The target was a diadenosine tetraphosphate (Ap4A) hydrolase-like HIT family hydrolase from Legionella.

Target sequence: MSFIVDPRIVSTCIELGDWSLSRVFLKNNADYPWLILVPRVDNIQDLDQLPQELQHTLMDEISRLSTLVRDYFTPDKINVATLGNIVSQLHVHVVARFTNDRLWPHGIWQDVQPSPSREENTRQTLVEELRIRINSFIVPENQV

Starting nanobody, numbered sequentially: EVQLVESGGGLVQAGGSLRLSCVASGITISGRRLAWYRQPPGNERDWVATIVGVWIQYADSVKGRFTVSRDNAKNTLYLQMNSLEPEDTATYYCWDAKEKIWGQGTLVTVSS

The two are predicted to dock like this:
């Protein structure tokens, strides 16, 4: 039986790949580089409901994604949040913020507009580059 | 090394249009944080627009009149300026956030 991501995430996001715990998504939106982690654990809504070792794994993955977002997008800040008031399945937002972005310095969790269709080719190129980074491992030297 | 070269500036009458280009070398522009700034004569540089991948933001003073776009095959960023006003007179620069590199600028003069 495979893990099921809520259809409202699937319909609004592009899947980038799987890490050890989380599936990684890019949210289709007009304003911010906006990534989402969905821990692949059934019937979990909030962070405290994860087994403790998986809470630590999730934090490691949040940190890893934040580093990727900083390196790739050069944001002024990274916002990390879990809300779940609409989609109750546990998911974590990792969002690149810029001091000139539309809602700075405020939160951004409502009123999301999709990216314009004229940007489809650029979005496809971006998705390809992100998939490479999400699914790449630093190849270790010959250890052990 | 990163290099940015602007072109397309010139003299235009108020109400007119102009398209600026910024050709990049040493980077690919597809997901990169790039920006347009402008420096009116005798004044400081003002932010005009920022592009990061598909995400674009504009200063309020140019919103609706200016459009940023790109051509990934030519590695070129564009600024389409419509409904130009004398207040838009400035040297326009492109800027790369990661390396903090400016282009040399291109002068736009809007006559009334």
């Amino acid at each position: 039986m495979s893990f099921i991501v809520d259809p409202r995430i699937v319909s609004t996001c592009i899947e980038l790949g799987d890490w050890s715990l989380s599936r990684v998504f890019l949210k289709n939106n007009a304003d911010y580089p906006w990534l989402i982690l969905v821990p692949r654990v059934d019937n979990i809504q909030d962070l405290d409901q994860l087994p403790q070792e998986l809470q630590h794994t999730l934090m490691d993955e949040i940190s890893r994604l934040s580093t990727l977002v900083r390196d790739y997008f050069t944001p002024d800040k990274i916002n990390v949040a879990t809300l779940g008031n609409i989609v109750s399945q546990l998911h974590v937002h990792v969002v690149a913020r810029f001091t000139n972005d539309r809602l700075w310095p405020h939160g951004i969790w409502q009123d999301v507009q999709p990216s314009p269709s004229r940007e489809e080719n650029t979005r496809q190129t971006l998705v390809e580059e992100l998939r490479i980074r999400i699914n790449s491992f630093i190849v270790p030297e010959n250890q052990v | 090394e990163v290099q940015l070269v602007e072109s397309g500036g010139g003299l235009v009458q108020a109400g007119g249009s102009l398209r600026l280009s910024c050709v990049a070398s040493g980077i690919t522009i597809s997901g990169r944080r790039l920006a347009w700034y402008r420096q009116p004569p005798g004044n400081e540089r003002d932010w005009v627009a920022t592009i990061v991948g598909v995400w674009i933001q504009y200063a309020d003073s140019v919103k609706g009149r200016f459009t940023v776009s790109r051509d990934n095959a030519k590695n070129t960023l564009y600024l389409q300026m419509n409904s130009l006003e004398p207040e838009d007179t400035a040297t326009y620069y492109c800027w790369d956030a990661k390396e903090k590199i400016w282009g040399q600028g291109t002068l736009v003069t809007v006559s009334s």

All structures and outcomes were predicted by computation, and none was measured in an experiment.

## Mutant 1

Two CDR2 residues were replaced: valine 54 to threonine and isoleucine 56 to proline. Val54 had rested against the target's Glu119, Thr122 and Arg123, while Ile56 only grazed Glu119.

The mutant ranked about level with the starting design, which remained the reference. Thr54 kept only the Thr122 contact and Pro56 had no lasting partner, suggesting that the lost contacts mattered little.

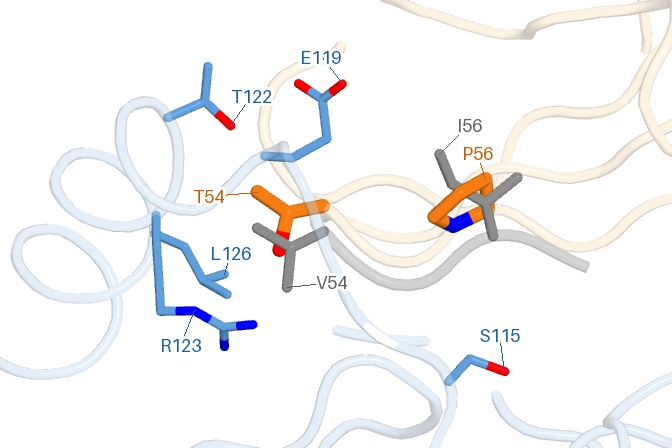
Valine 54 to threonine and isoleucine 56 to proline near Glu119, Thr122 and Arg123, with old side chains gray, new ones orange and target residues blue. These views use one predicted model apiece and draw its polar contacts as dashes; the text follows the consensus of the predictions, so the two can differ.

## Mutant 2

In CDR2, the replacements were tryptophan 55 to tyrosine and glutamine 57 to methionine. Trp55 had occupied a largely hydrophobic target pocket formed by Leu26, Ala30, Asp31, Tyr32, Pro33, Phe73 and Leu126, hydrogen bonding to the Asn29 and Tyr32 backbone. Gln57 had lain against Asp101 and Arg102.

This pair ranked better and became the reference. Tyr55 kept most of the pocket contacts without the hydrogen bonds, and the binder's Ser30 lost its bond to target Glu129. Met57 met Phe98 and Asp101. Flexible, nonpolar methionine plausibly suited the phenyl ring, though neither replacement was tested alone.

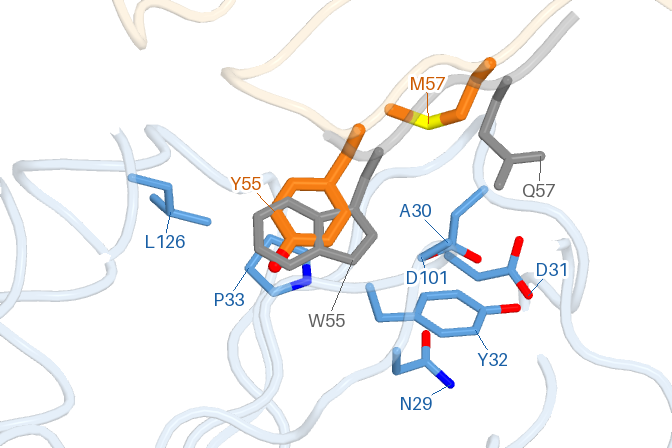
Tryptophan 55 to tyrosine and glutamine 57 to methionine, with target Ala30, Tyr32, Pro33 and Asp101.

## Mutant 3

Serine 30 to threonine, in CDR1, accompanied methionine 57 to asparagine. Ser30 had brushed the target's Thr125 and Glu129, and Met57 had touched Phe98 and Asp101.

The result ranked worse and was dropped. Thr30 settled against Thr125, but the short, polar Asn57 only skimmed Asn100, Asp101 and Arg102. Losing Phe98 may have outweighed the added contact.

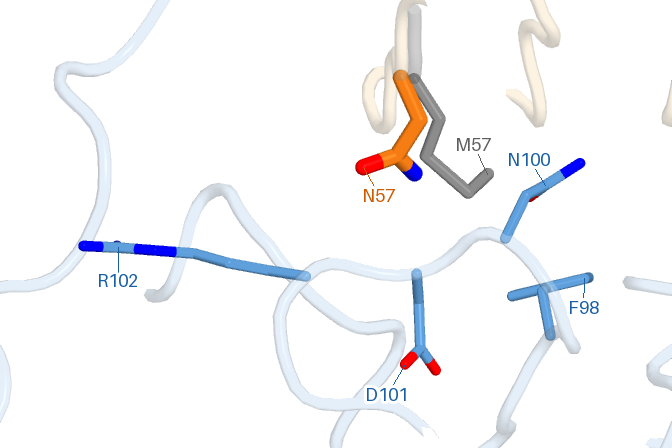
Methionine 57 to asparagine beside target Phe98, Asn100, Asp101 and Arg102.

## Mutant 4

This mutant combined arginine 33 to aspartate in CDR1 with alanine 97 to histidine in CDR3. Arg33 had formed a salt bridge with target Asp76, hydrogen bonded to the Thr74 backbone and leaned on Thr74 and Phe98. Ala97 had also touched Thr74.

It ranked far worse, and the reference stood. No reliable complex was predicted. Asp33 could have repelled Asp76, and the bulkier His97 might have crowded Thr74.

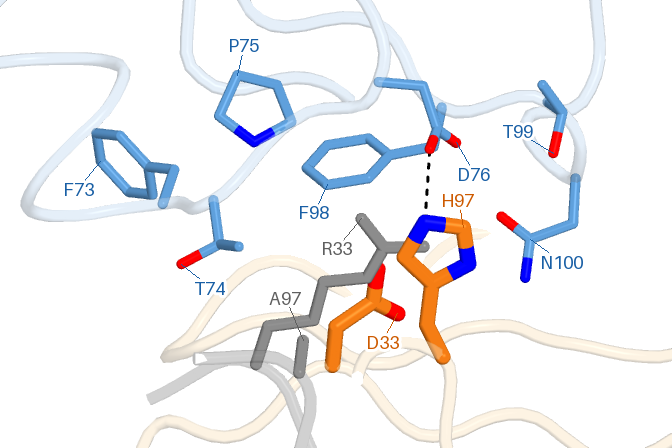
Arginine 33 to aspartate and alanine 97 to histidine near target Thr74, Asp76 and Phe98.

## Mutant 5

Serine 30 to arginine was paired with tyrosine 55 to aspartate. Ser30 had lightly touched the target's Thr125 and Glu129, whereas Tyr55 had nestled among Ala30, Tyr32, Pro33, Phe73 and Leu126.

Ranking far worse, the mutant was discarded. Its placement on the target was uncertain. Burying a small, charged carboxylate in place of an aromatic ring was probably costly, although Arg30 may have contributed.

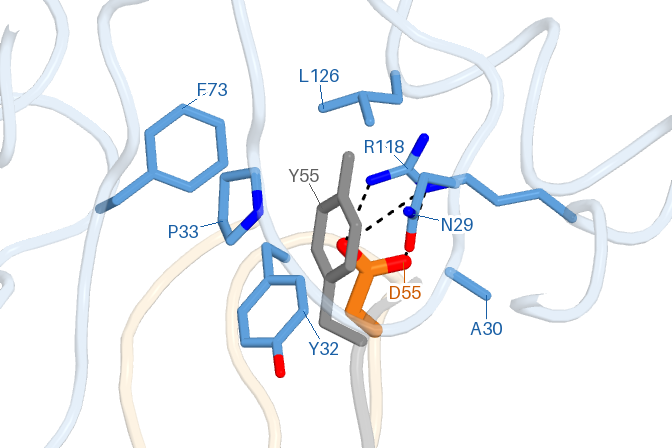
Tyrosine 55 to aspartate among target Ala30, Tyr32, Pro33, Phe73 and Leu126.

## Mutant 6

The single replacement was arginine 33 to glutamine, at the residue engaging the target's Thr74, Asp76 and Phe98.

This alone ranked far worse, leaving the reference unchanged. The prediction gave no dependable binding mode. Glutamine can donate hydrogen bonds, but it probably lacked the reach and charge that suited Asp76.

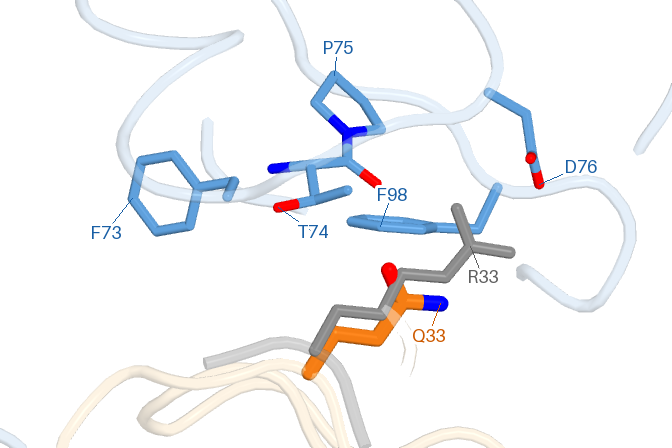
Arginine 33 to glutamine facing target Thr74, Asp76 and Phe98.

## Mutant 7

Arginine 33 to histidine came with tyrosine 55 to histidine. Arg33 had paired with target Asp76, and Tyr55 had reached Phe73 and Leu126 in the pocket.

The combination ranked worse and was set aside. His33 lost the salt bridge but touched Thr74 and Phe98 and hydrogen bonded to the Phe73 and Thr74 backbone, perhaps explaining a smaller setback than with glutamine. His55 bonded to the backbone of Asn29, Ala30 and Tyr32 but missed Phe73 and Leu126. The binder's Ser30 regained its bond to Glu129. These polar gains apparently could not offset the losses.

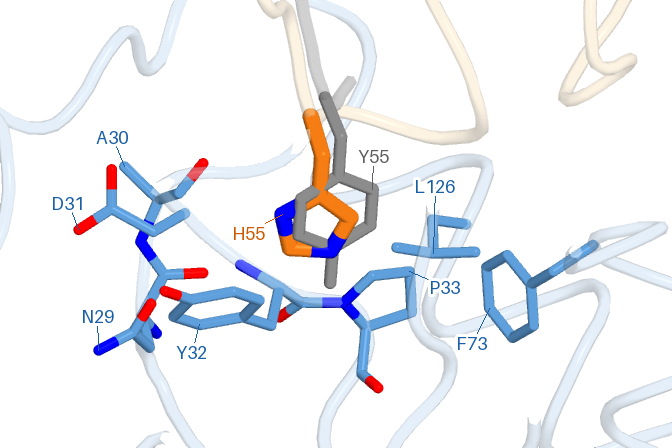
Tyrosine 55 to histidine with target Asn29, Ala30, Tyr32, Phe73 and Leu126.

## Mutant 8

The replacements were serine 30 to leucine and, in CDR3, lysine 98 to glutamate. Both old residues had made only glancing target contacts, Ser30 with Thr125 and Glu129, and Lys98 with Asp71 and Thr74.

The reference stayed, as this mutant ranked worse. Leu30 lay against Thr125 and Glu129, Glu98 grazed Thr74, and the binder's Met57 gained target Asn100. These contacts did not explain the decline, though a negative charge near Asp71 may have been unfavorable.

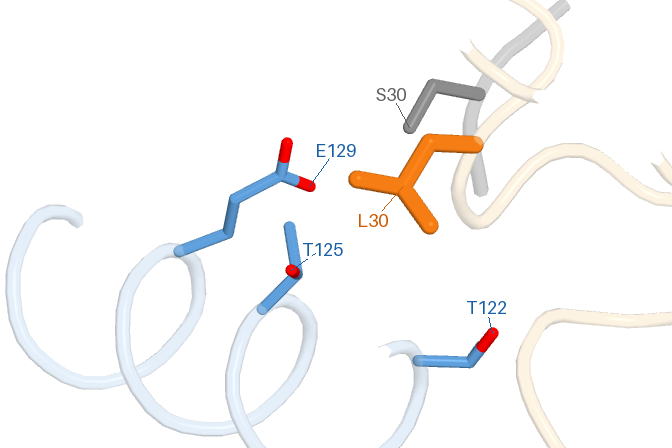
Serine 30 to leucine beside target Thr122, Thr125 and Glu129.

## Mutant 9

Tyrosine 55 to aspartate was combined with methionine 57 to asparagine. Tyr55 had sat in the target's pocket, and Met57 against Phe98 and Asp101.

The pair ranked far worse and was not kept. No convincing complex emerged. Both mutants carrying Asp55 had now behaved this way, consistent with a pocket that disfavored negative charge.

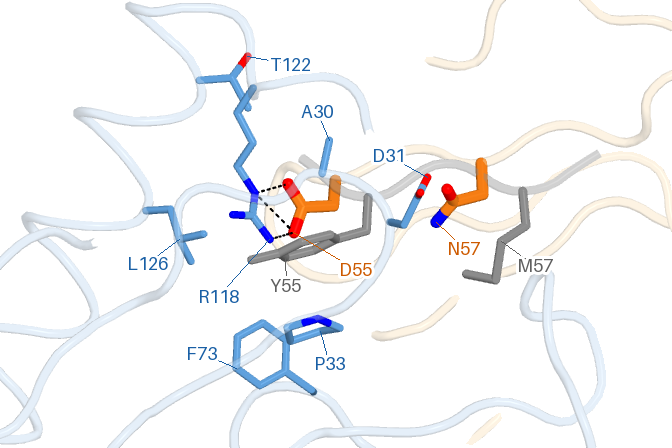
Tyrosine 55 to aspartate and methionine 57 to asparagine, with target Ala30, Asp31, Pro33 and Phe73.

## Mutant 10

Valine 54 to histidine joined tyrosine 55 to tryptophan, restoring the original ring. Val54 had touched the target's Thr122, Arg123 and Leu126, and Tyr55 had lined the pocket.

This mutant ranked better and took over as the reference. The nanobody shifted, placing His54 against Thr125, Leu126 and Glu129, with a hydrogen bond to Glu129 and another from its backbone to Tyr72. Trp55 added Asp31 to tyrosine's contacts. In the framework, Tyr37 gained a hydrogen bond to target Asn100, while Lys63 approached the like-charged Arg102. The binder's Val52 lost target Phe98. New hydrogen bonds and a fuller pocket probably helped, but the replacements' shares could not be separated.

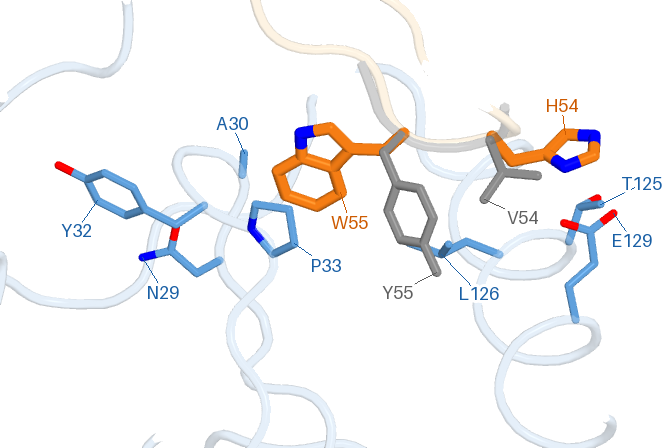
Valine 54 to histidine and tyrosine 55 to tryptophan near target Tyr32, Pro33, Leu126 and Glu129, with the old binder overlaid on the new pose.

## Mutant 11

The lone replacement was glycine 53 to asparagine in CDR2. Gly53 had made only faint contact with target Tyr72.

A better ranking made this the new reference. Asn53 rested on Tyr72 and hydrogen bonded to its backbone. The neutral amide apparently used space and a bonding partner that glycine had left free.

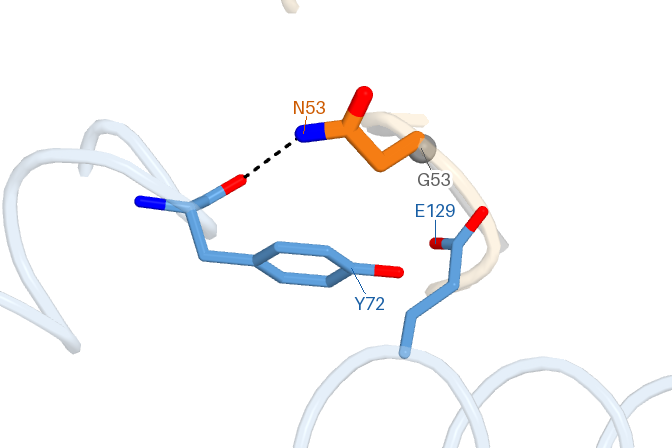
Glycine 53 to asparagine near target Tyr72 and Glu129.

## Mutant 12

Histidine 54 to valine was tried with methionine 57 to lysine. His54 had hydrogen bonded to the target's Tyr72 and Glu129, and Met57 had contacted Phe98 and Asp101.

They ranked worse and were not carried forward. Val54 still touched Thr125, Leu126 and Glu129, but without either hydrogen bond. Lys57 turned toward Ala30 and formed a salt bridge with Asp31, while the binder's Lys63 lost its own bridge to that residue. The new ion pair thus seemed merely an exchange.

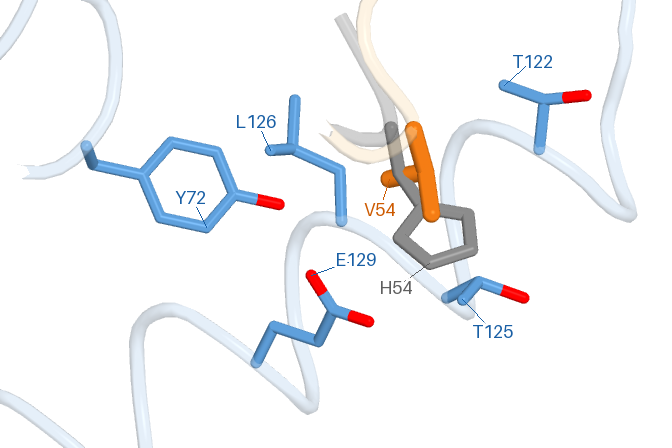
Histidine 54 to valine with target Tyr72, Thr125, Leu126 and Glu129.

## Mutant 13

The replacement was asparagine 53 to aspartate. Asn53 had lain on target Tyr72 and bonded to its backbone.

Despite the similar shape, the mutant ranked far worse and was rejected. Asp53 lost Tyr72 and sat near the negative Glu129. The binder's His54 also lost its Tyr72 bond, although Lys63 gained one to target Ser115. Charge repulsion and loss of the amide donor were the likely causes.

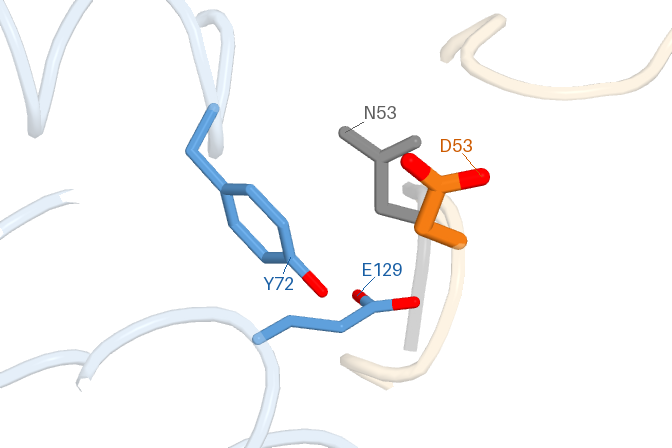
Asparagine 53 to aspartate near target Tyr72 and Glu129.

## Mutant 14

Valine 52 to glycine, in CDR2, accompanied asparagine 53 to aspartate. Val52 had pressed against the target's Phe73, and Asn53 against Tyr72.

The mutant ranked far worse, so the reference held. It could not be placed reliably on the target. Since Asp53 alone had caused a large drop, the effect of Gly52 remained unclear.

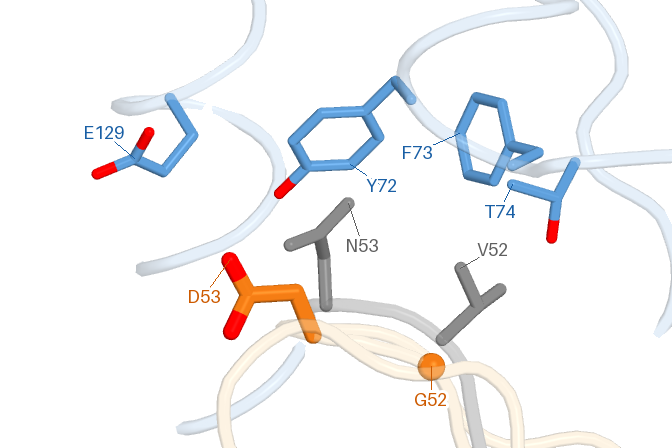
Valine 52 to glycine and asparagine 53 to aspartate beside target Tyr72, Phe73 and Glu129.

## Mutant 15

The replacement was arginine 33 to proline. Arg33 had retained its links to the target's Thr74 backbone, Asp76 and Phe98.

Proline ranked far worse and was not adopted. It touched only Thr74, and the binder's His54 lost its bond to Tyr72. With neither a charge nor a hydrogen bond donor, proline presumably could not replace arginine's anchoring role.

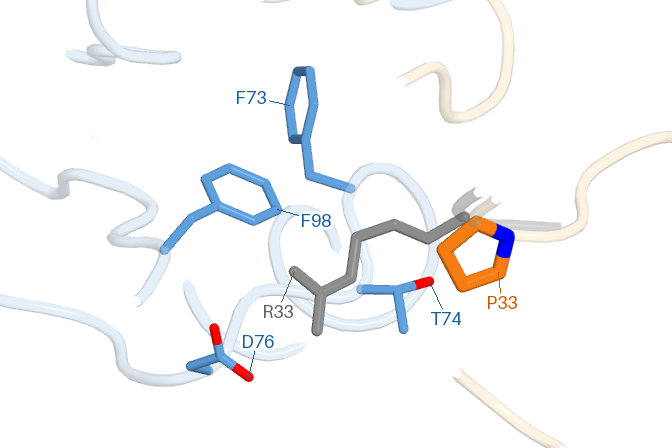
Arginine 33 to proline with target Thr74, Asp76 and Phe98.

## What the predictions favored

Mutant 11 was the best design overall, ranking far better than the start with a confidently predicted interface. It carried glycine 53 to asparagine, valine 54 to histidine and glutamine 57 to methionine.

Its sequence: EVQLVESGGGLVQAGGSLRLSCVASGITISGRRLAWYRQPPGNERDWVATIVNHWIMYADSVKGRFTVSRDNAKNTLYLQMNSLEPEDTATYYCWDAKEKIWGQGTLVTVSS

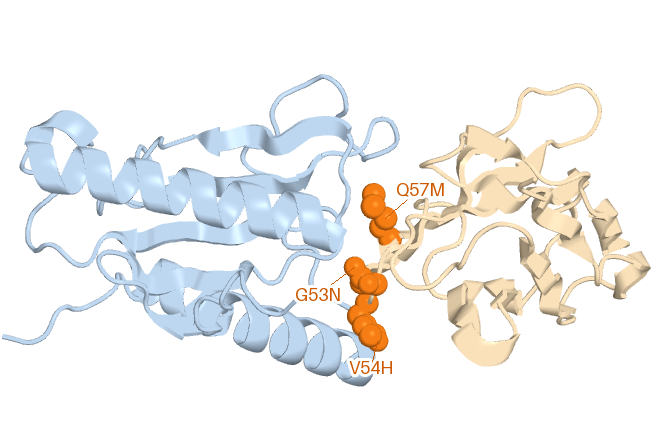
The whole final complex, with the target pale blue, the binder pale orange and side chains that differ from the start as orange spheres.

The predictions favored two anchors on the binder: arginine at 33, pairing with target Asp76, and a large aromatic residue at 55, filling the pocket around Tyr32, Pro33, Phe73 and Leu126. Around them, they favored a neutral amide at 53 for target Tyr72, histidine at 54 for Glu129 and methionine at 57 for Phe98, although only the gain at 53 was isolated.

The binder's Val52 supported this arrangement against target Phe73. Framework residues Tyr37 and Trp47 met target Asn100, while Asp60 and Lys63 formed salt bridges with Arg102 and Asp31, respectively.

The predictions argued against replacing the binder's Arg33, putting aspartate at 53 or 55, and, less firmly, using asparagine or lysine at 57.